Tuning an antibody Fv against a Curtobacterium DUF779 protein

The starting design was an antibody Fv, a pair of heavy (HC) and light (LC) variable domains, set against a DUF779 domain-containing protein from Curtobacterium.

Target: MKSIEALRMPRPGERAIVDALADVAQGESTNALRQQAATMLVAANCGCGCGSFNVSLTEPVPAAAAEEVPTLVSSEPAIEVLPVFSPSGRLASVEVTYFLDEARGVPAPGSLMLGPSG

Starting design: VH: EVQLVESGGGLVQPGGSLRLSCAASGFTFSSYDMNWVRQAPGKGLEWVSYIDDDGSTIYYADSVKGRFTISRDNAKNSLYLQMNSLRAEDTAVYYCARSAKVSSNKGTQGSLAYWGQGTLVTVSS VL: DIVMTQSPLSLPVTPGEPASISCRSSQSSPNYYDSRRFDWYLQKPGQSPQLLIYLVSLRLSGVPDRFSGSGSGTDFTLKISRVEAEDVGVYYCMQYISPPTFGQGTRLEIK

Predicted structure:
């Protein structure tokens, strides 16, 4: 995974988006992802303004199951927020896609809804 | 307003070469992955090639590998397709298309939200 | 490469009636996230293609709510609840897991 900066503490918006993903997660992944969020360092992975970031967890924390964590979406602007997990269930990145509009960074969680089921 | 304008199409004989251009405006071109998609007359759409925002990642459809080269010049807001060893089956309208903004580390091809008007390439004796 | 097969290829519809277009992929996705890399495009007569539905079922802003997408696994469907004259054109499905591939197209016409 490439990064465009050194690992740092998450900004409030980056923390909030991972907390929002945990809020919609199912099963044991809710608590796992909350614990992961509390230990994470982040680094932007694109200079494009989309707000996507890589994650490094600084402590042993419970694994999340990717199939238990849905994406978050918006239709206006058209956005998807995608959590990406390592094979060991550790959050590796949060990827933000802007389908139409110019990117405006990490979206506010209140503007998002559950993504479509797969 | 996002605009993509293709140019450089025309009539060429089999085995010949042609270079297509796509001029981009209304967005920060250097931040977006770009694609070429073609459509043979009366036929469906076929994805041709992809290049990421800084040009470091490039993919081709098997039908064009080794013959076509995608490139970009971010200072000129331009996308290019160099087509060599052209064949009759390369006859098509060629579109440039902007991917959705995806900043992920791979899995880099996304929805094609904006398309140009296309430029016609005819390969005929 | 993943082959996308559309049906029907030609779809004459009386205005006001529903239409349904099927798209089937030659391979199932091994994971949840990749299974949703699926779009519908519309190419109106004389125009470039335009994105209509993304992530299986999400309408772009400005797309009427009479359009709906659904599906999972290998089977995807676009429905138009009441066809209008401006819906005429060729509809393409596309998956973009890698490399992107389109279906053959479905020509929707008013009969």
């Amino acid at each position: 995974m490439k990064s465009i900066e050194a690992l740092r503490m998450p900004r409030p918006g980056e923390r909030a988006i991972v907390d929002a993903l945990a809020d919609v997660a199912q099963g044991e992944s809710t608590n796992a992802l909350r614990q992961q969020a509390a230990t994470m360092l982040v680094a932007a992975n694109c200079g494009c303004g989309c707000g996507s970031f890589n994650v490094s967890l600084t402590e042993p924390v419970p694994a999340a199951a990717a199939e238990e964590v849905p994406t978050l979406v918006s239709s206006e602007p058209a956005i998807e927020v995608l959590p990406v997990f390592s094979p060991s269930g550790r959050l590796a990145s949060v990827e933000v896609t802007y389908f139409l509009d110019e990117a405006r960074g990490v979206p506010a969680p209140g503007s998002l809804m559950l993504g479509p089921s797969g | 307003e996002v605009q993509l304008v293709e140019s450089g199409g025309g009539l060429v004989q089999p085995g010949g070469s042609l270079r297509l251009s796509c001029a981009a405006s209304g967005f920060t071109f250097s931040s977006y992955d770009m694609n070429w998609v073609r459509q043979a007359p009366g036929k469906g759409l076929e994805w041709v090639s992809y290049i990421d925002d800084d040009g470091s990642t490039i993919y081709y459809a098997d039908s064009v590998k080794g013959r076509f080269t995608i490139s970009r010049d971010n200072a000129k807001n331009s996308l290019y397709l160099q087509m060599n060893s052209l064949r009759a089956e390369d006859t098509a309208v060629y579109y440039c298309a902007r991917s959705a903004k995806v900043s992920s580390n791979k899995g880099t091809q996304g929805s094609l939200a904006y398309w140009g008007q296309g430029t016609l390439v005819t390969v005929s004796s | 490469d993943i082959v996308m097969t559309q049906s029907p290829l030609s779809l004459p519809v009386t205005p006001g009636e529903p239409a349904s277009i099927s798209c089937r992929s030659s391979q199932s996705s091994p994971n949840y996230y990749d299974s949703r890399r699926f779009d519908w495009y519309l190419q109106k007569p004389g125009q470039s293609p335009q994105l209509l539905i993304y992530l299986v079922s999400l309408r772009l802003s400005g797309v009427p709510d009479r359009f709906s997408g659904s599906g999972s696994g290998t089977d995807f469907t676009l429905k138009i609840s009441r066809v209008e004259a401006e819906d005429v054109g060729v509809y393409y499905c596309m998956q973009y897991i890698s490399p992107p591939t389109f279906g053959q197209g479905t020509r929707l016409e008013i009969k």

Binder residues carry HC or LC here, and all others belong to the target. Numbering runs sequentially along each chain. Every structure and binding outcome below was computed, not measured.

The heavy chain's CDR-H3 loop lay along the target from Glu95 to Leu100 and reached the loop bearing Cys46, Cys48 and Cys50. CDR-L1 covered Ala66, Thr71, Glu80 and the target's tail, Pro116 to Gly118, while CDR-L2 rested against Val73, Phe99 and Leu100. Each step was compared with the working design, the best one up to that point.

1. Under LC Tyr32→Leu + LC Tyr33→Leu, interaction with the target was predicted to be strongly disfavoured. LC Tyr32 had hydrogen-bonded to the Pro116 backbone, and LC Tyr33 to the backbones of Ala66 and Val69. Leucine side chains cannot make those bonds, which may explain the loss, but the variant could not be placed reliably.

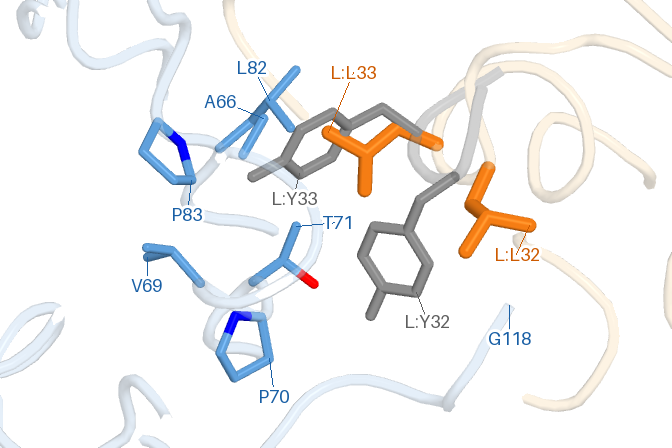
LC Tyr32→Leu + LC Tyr33→Leu overlaid on the earlier pose, with old side chains gray, new ones orange, and target residues including Ala66, Val69 and Gly118 blue. Each close-up shows one of several predicted models, with close polar atoms joined by dashes; the description keeps to bonds found in a majority of the models.

2. All told, HC Ser31→Thr + LC Leu60→Asp was expected to bind far more weakly. HC Ser31 had touched Cys48, and LC Leu60 had rested against Leu100. No dependable pose emerged. A charge beside hydrophobic Leu100 is a plausible cause, though neither swap was tested alone.

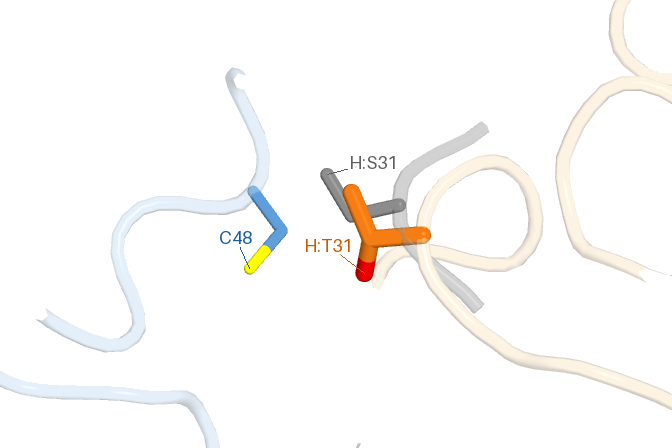
HC Ser31→Thr beside Cys48.

3. According to the prediction, HC Lys101→Tyr + HC Ser111→Leu made the binder much worse at holding the target. HC Lys101 had lain against Cys48, Cys50 and Ala103 while pairing its backbone with Tyr98, and HC Ser111 had met Phe99. Bulkier side chains may have crowded these sites, but the new pose was too uncertain to tell.

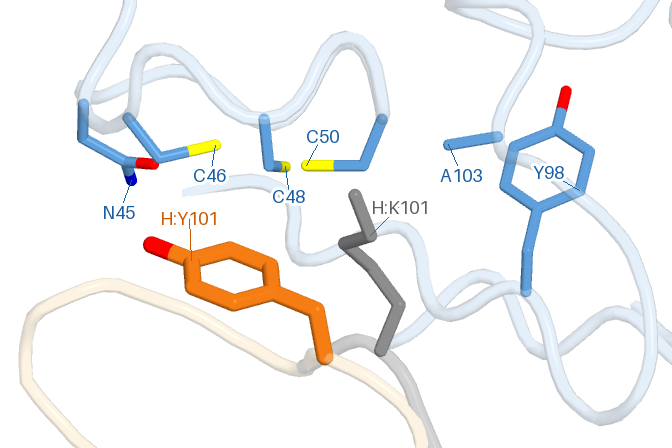
HC Lys101→Tyr among Cys48, Cys50, Tyr98 and Ala103.

4. With HC Ala100→Pro + LC Ser35→Trp, modelled binding was favoured, and this became the working design. Proline kept alanine's contact with Phe99 and may have stiffened CDR-H3. Tryptophan laid its broad ring against Ser117 and Gly118, where serine had made no lasting contact. LC Tyr32 traded Pro116 and Gly118 for Ala66 and Glu67, and HC Ser31 left Cys48. Either swap, or both, could account for the gain.

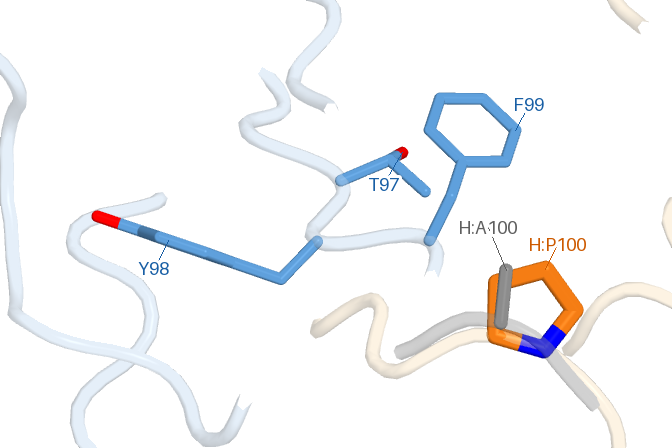
HC Ala100→Pro next to Thr97, Tyr98 and Phe99.

5. Overall, LC Tyr33→Phe was predicted to bind more weakly. The ring still met Thr71 and Leu82 and now touched Pro70, but the bonds to the Ala66 and Val69 backbones vanished, as did HC Tyr114's bond to Leu100. Since the swap removed only a hydroxyl, that group probably anchored the ring to the target's loop.

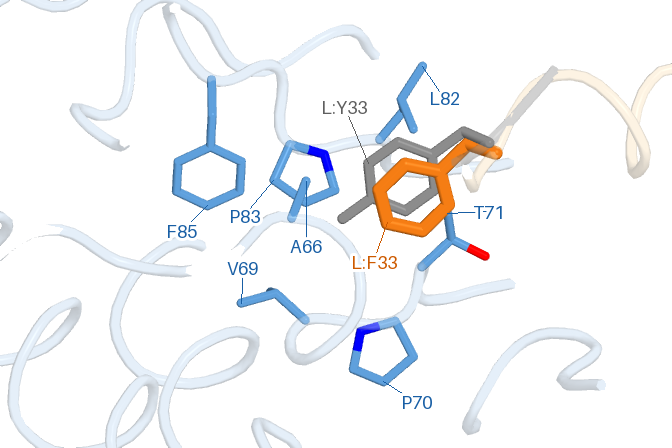
LC Tyr33→Phe with Ala66, Val69, Pro70, Thr71 and Leu82.

6. In the prediction, HC Ser104→Leu + LC Leu58→Thr left the binder worse at holding the target. HC Leu104 only grazed Glu95, as serine had, while the shorter, more polar LC Thr58 lost Val73. That hydrophobic contact may have mattered more than the bonds HC Ser103 and HC Asn105 gained to Glu95.

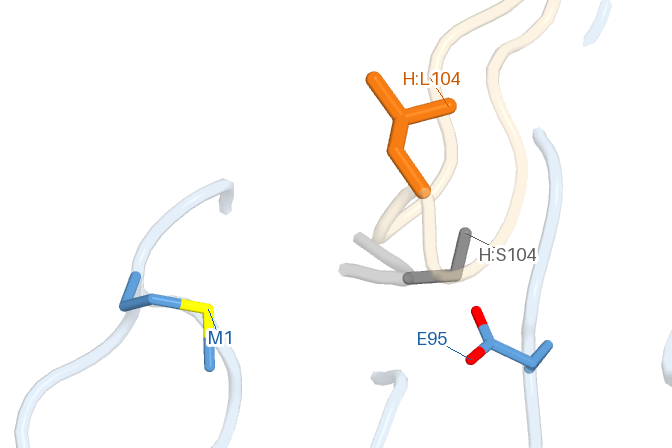
HC Ser104→Leu near Met1 and Glu95.

7. Under HC Tyr114→Ser + LC Tyr33→Leu, the computed interaction was heavily disfavoured. Both tyrosines had combined packing with hydrogen bonding to the target's backbone, HC Tyr114 at Leu100 and LC Tyr33 around Ala66 and Val69. Neither replacement seems able to do both jobs, although there was no trustworthy pose to inspect.

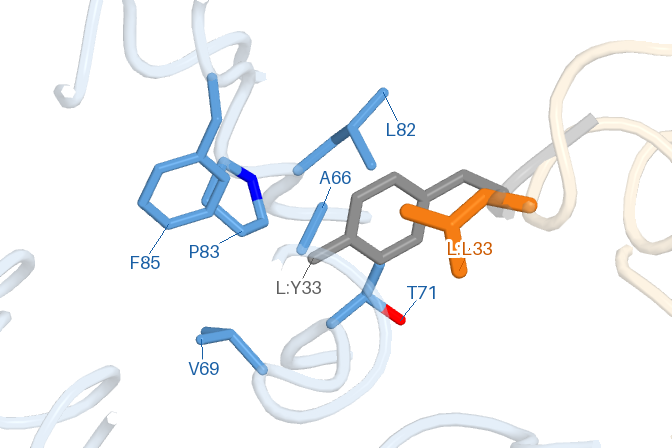
LC Tyr33→Leu amid Ala66, Val69, Thr71, Leu82 and Pro83.

8. Taken together, HC Ser104→Lys + HC Asn105→Asp was expected to bind more strongly, and both swaps were kept. Where serine had brushed Glu95, the longer lysine reached Cys46, and HC Ser103 gained a hydrogen bond to Glu95. HC Asp105, like the asparagine before it, had no stable contact at this stage. The pair may have seated the loop tip better.

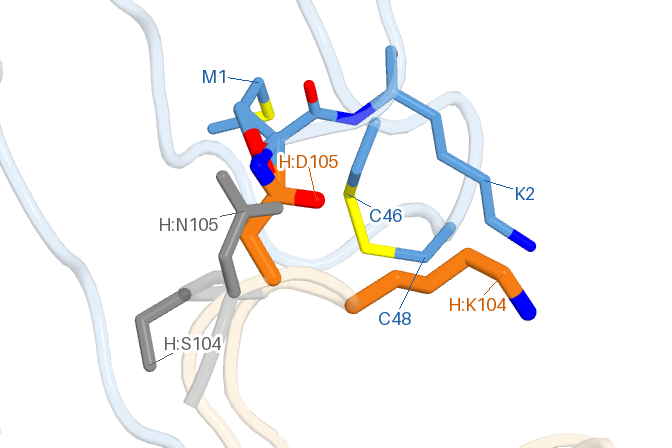
HC Ser104→Lys + HC Asn105→Asp near Met1, Lys2, Cys46 and Cys48, with the old binder overlaid on the new pose.

9. According to the prediction, LC Arg36→Gln made the binder better at holding the target, and it joined the working design. The arginine's original salt bridge to Glu80 was already gone, and glutamine preserved its remaining packing and hydrogen bond at Pro116. LC Ser72 newly touched Gly118, suggesting that a shorter, neutral side chain let the target's tail settle closer.

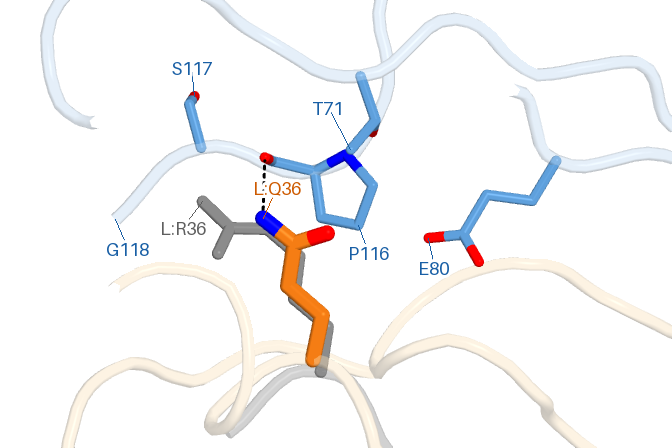
LC Arg36→Gln with Thr71, Glu80, Pro116 and Gly118.

10. With LC Arg37→Ser, interaction was predicted to be sharply disfavoured. Arginine had formed a salt bridge with Glu80, whereas short, uncharged serine found no consistent partner. No other contact changed, which points to that charge pair as a major support.

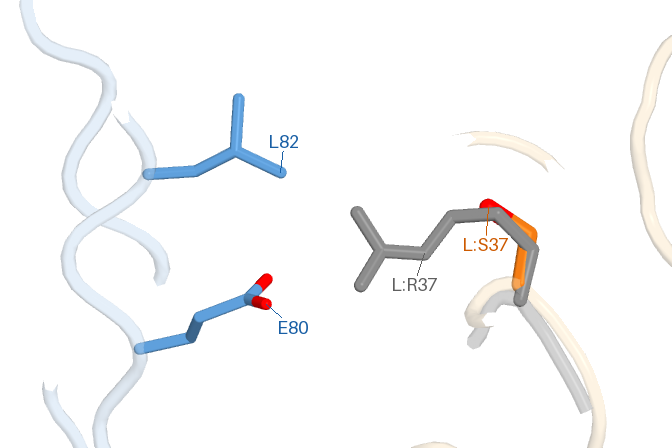
LC Arg37→Ser beside Glu80 and Leu82.

11. On balance, HC Tyr114→Arg bound more weakly in the model. Tyrosine had leaned on Leu100, which arginine hardly reached. HC Lys101 also lost its backbone bond to Tyr98 and HC Val102 left Thr97, although LC Tyr54 regained a bond to Ser74. The ring may have helped keep CDR-H3 aligned with the target's strand.

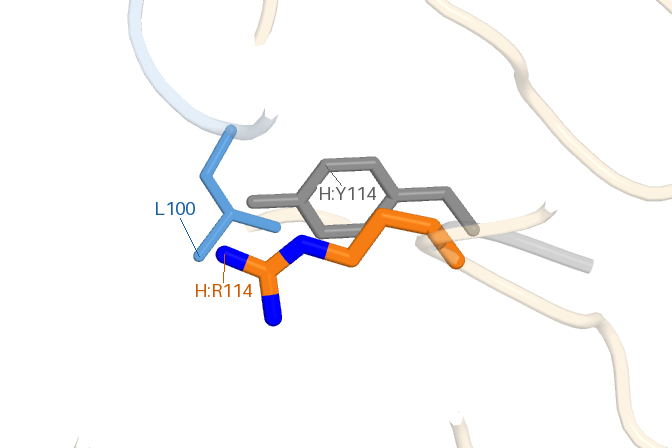
HC Tyr114→Arg next to Leu100.

12. The calculation had HC Tyr32→Ile + HC Tyr114→Trp making the binder far worse at holding the target. Isoleucine gave up faint contacts with Asp101, Glu102 and Ala103, and tryptophan only skimmed Leu100. HC Ala113 picked up Leu100, but the backbone bond to Tyr98 broke again, hinting that HC position 114 needed tyrosine's particular shape.

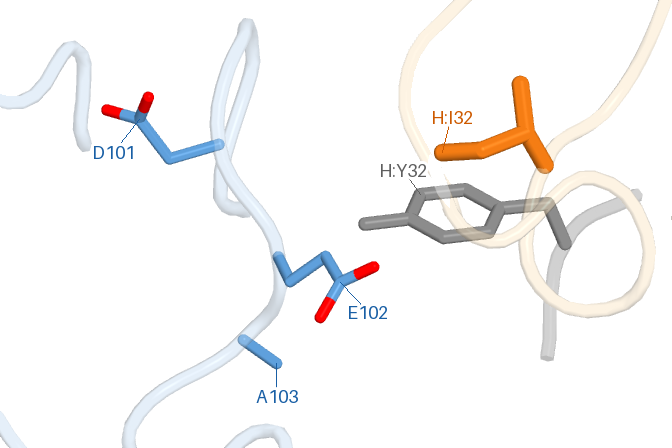
HC Tyr32→Ile near Asp101, Glu102 and Ala103.

13. Under HC Pro100→Leu, modelled binding was strongly disfavoured. Proline had nestled against Thr97 and Phe99, and the leucine variant yielded no convincing pose. Alanine had also fitted here, so leucine's bulk is a likelier explanation than lost rigidity alone.

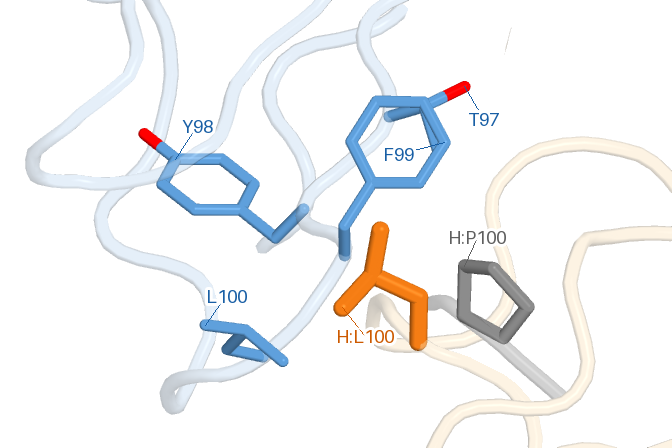
HC Pro100→Leu overlaid on the earlier pose, alongside Thr97, Tyr98, Phe99 and Leu100.

14. All told, HC Lys104→Phe + LC Tyr32→His was predicted to bind more weakly. Phenylalanine kept Cys46 and added Asn45, Ser52, Phe53 and Asn54, while histidine retained Ala66 and Glu67. HC Ser103 lost its bond to Glu95, a possible cost, but LC Tyr54 gained one to Ser74. The contacts do not clearly explain the decline.

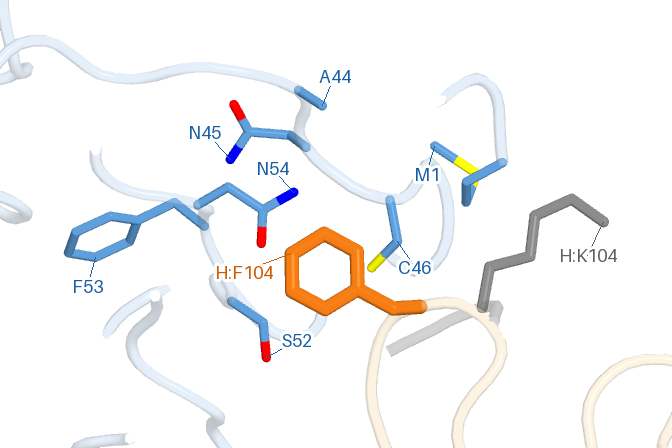
HC Lys104→Phe among Asn45, Cys46, Ser52, Phe53 and Asn54.

15. As modelled, HC Lys101→Leu + LC Gln36→Trp loosened the binder's hold. Leucine kept Cys48 and the backbone pairing with Tyr98, and added Ala103. Tryptophan covered Pro116 and Ser117 but lacked glutamine's hydrogen bond to the Pro116 backbone. Losing that bond, or lysine's charge, may have outweighed the extra packing.

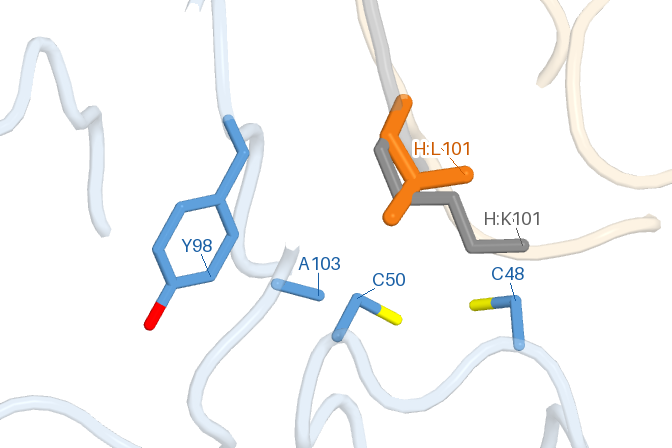
HC Lys101→Leu with Cys48, Cys50, Tyr98 and Ala103.

16. With HC Lys106→Glu, interaction was expected to be disfavoured. Lysine had lain against Glu95, while glutamate made no lasting contact, probably because like charges repel. HC Lys104 picked up Glu95 instead, apparently without making up the difference.

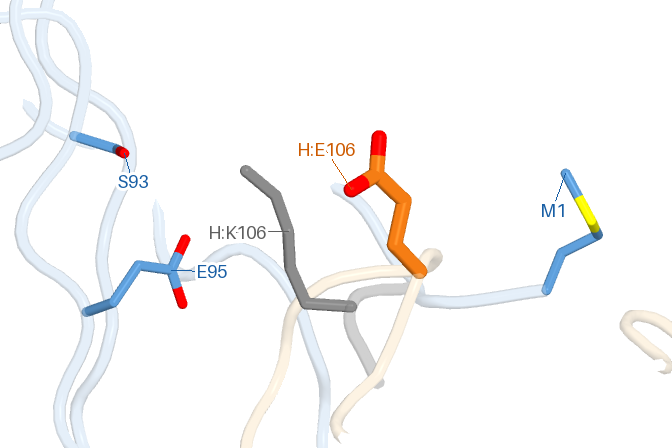
HC Lys106→Glu near Met1, Ser93 and Glu95.

17. Overall, HC Arg98→Lys + HC Ser111→Leu was computed to bind far more weakly. HC Arg98 had hydrogen-bonded to the Leu100 backbone, and HC Ser111 had touched Phe99. The variant's placement was unreliable. Lysine may have missed that bond, or leucine, also present in step 3, may have crowded Phe99.

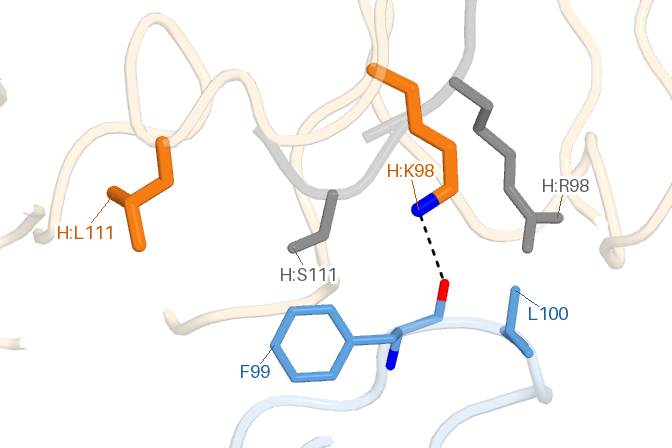
HC Arg98→Lys + HC Ser111→Leu beside Phe99 and Leu100.

The best design was the one from step 9, predicted to bind far better than the start. It carried HC Ala100→Pro + HC Ser104→Lys + HC Asn105→Asp + LC Ser35→Trp + LC Arg36→Gln. Its interface was modelled with confidence, and HC Asp105 now met Met1 and Lys2.

Final design: VH: EVQLVESGGGLVQPGGSLRLSCAASGFTFSSYDMNWVRQAPGKGLEWVSYIDDDGSTIYYADSVKGRFTISRDNAKNSLYLQMNSLRAEDTAVYYCARSPKVSKDKGTQGSLAYWGQGTLVTVSS VL: DIVMTQSPLSLPVTPGEPASISCRSSQSSPNYYDWQRFDWYLQKPGQSPQLLIYLVSLRLSGVPDRFSGSGSGTDFTLKISRVEAEDVGVYYCMQYISPPTFGQGTRLEIK

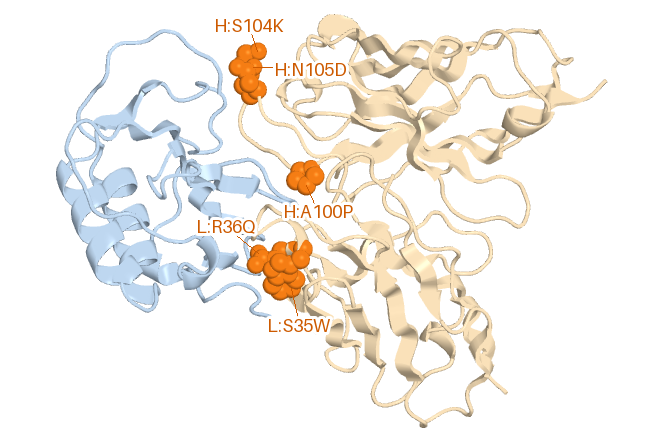
The final complex, with the target pale blue, the binder pale orange and side chains that differ from the start as orange spheres.

On the heavy chain, the predictions favour a CDR-H3 that pairs its backbone with Tyr98 through HC position 101. They favour a compact proline at HC 100 against Thr97 and Phe99, tyrosine at HC 114 against Leu100, and a polar loop tip with HC Lys104 at Cys46 and HC Lys106 at Glu95. HC Arg98 and HC Ser111 look worth keeping, though both were changed only alongside another swap.

On the light chain, they favour LC Arg37 for its salt bridge to Glu80, LC Tyr33 with its hydroxyl intact, and LC Gln36 bonding to the target's tail. Paired swaps also suggest keeping LC Trp35 on that tail, and LC Leu58 and LC Leu60 on Val73 and Leu100. The predictions argue against bulk at HC 100, negative charge at HC 106, and trading a hydrogen bond for a larger patch of contact.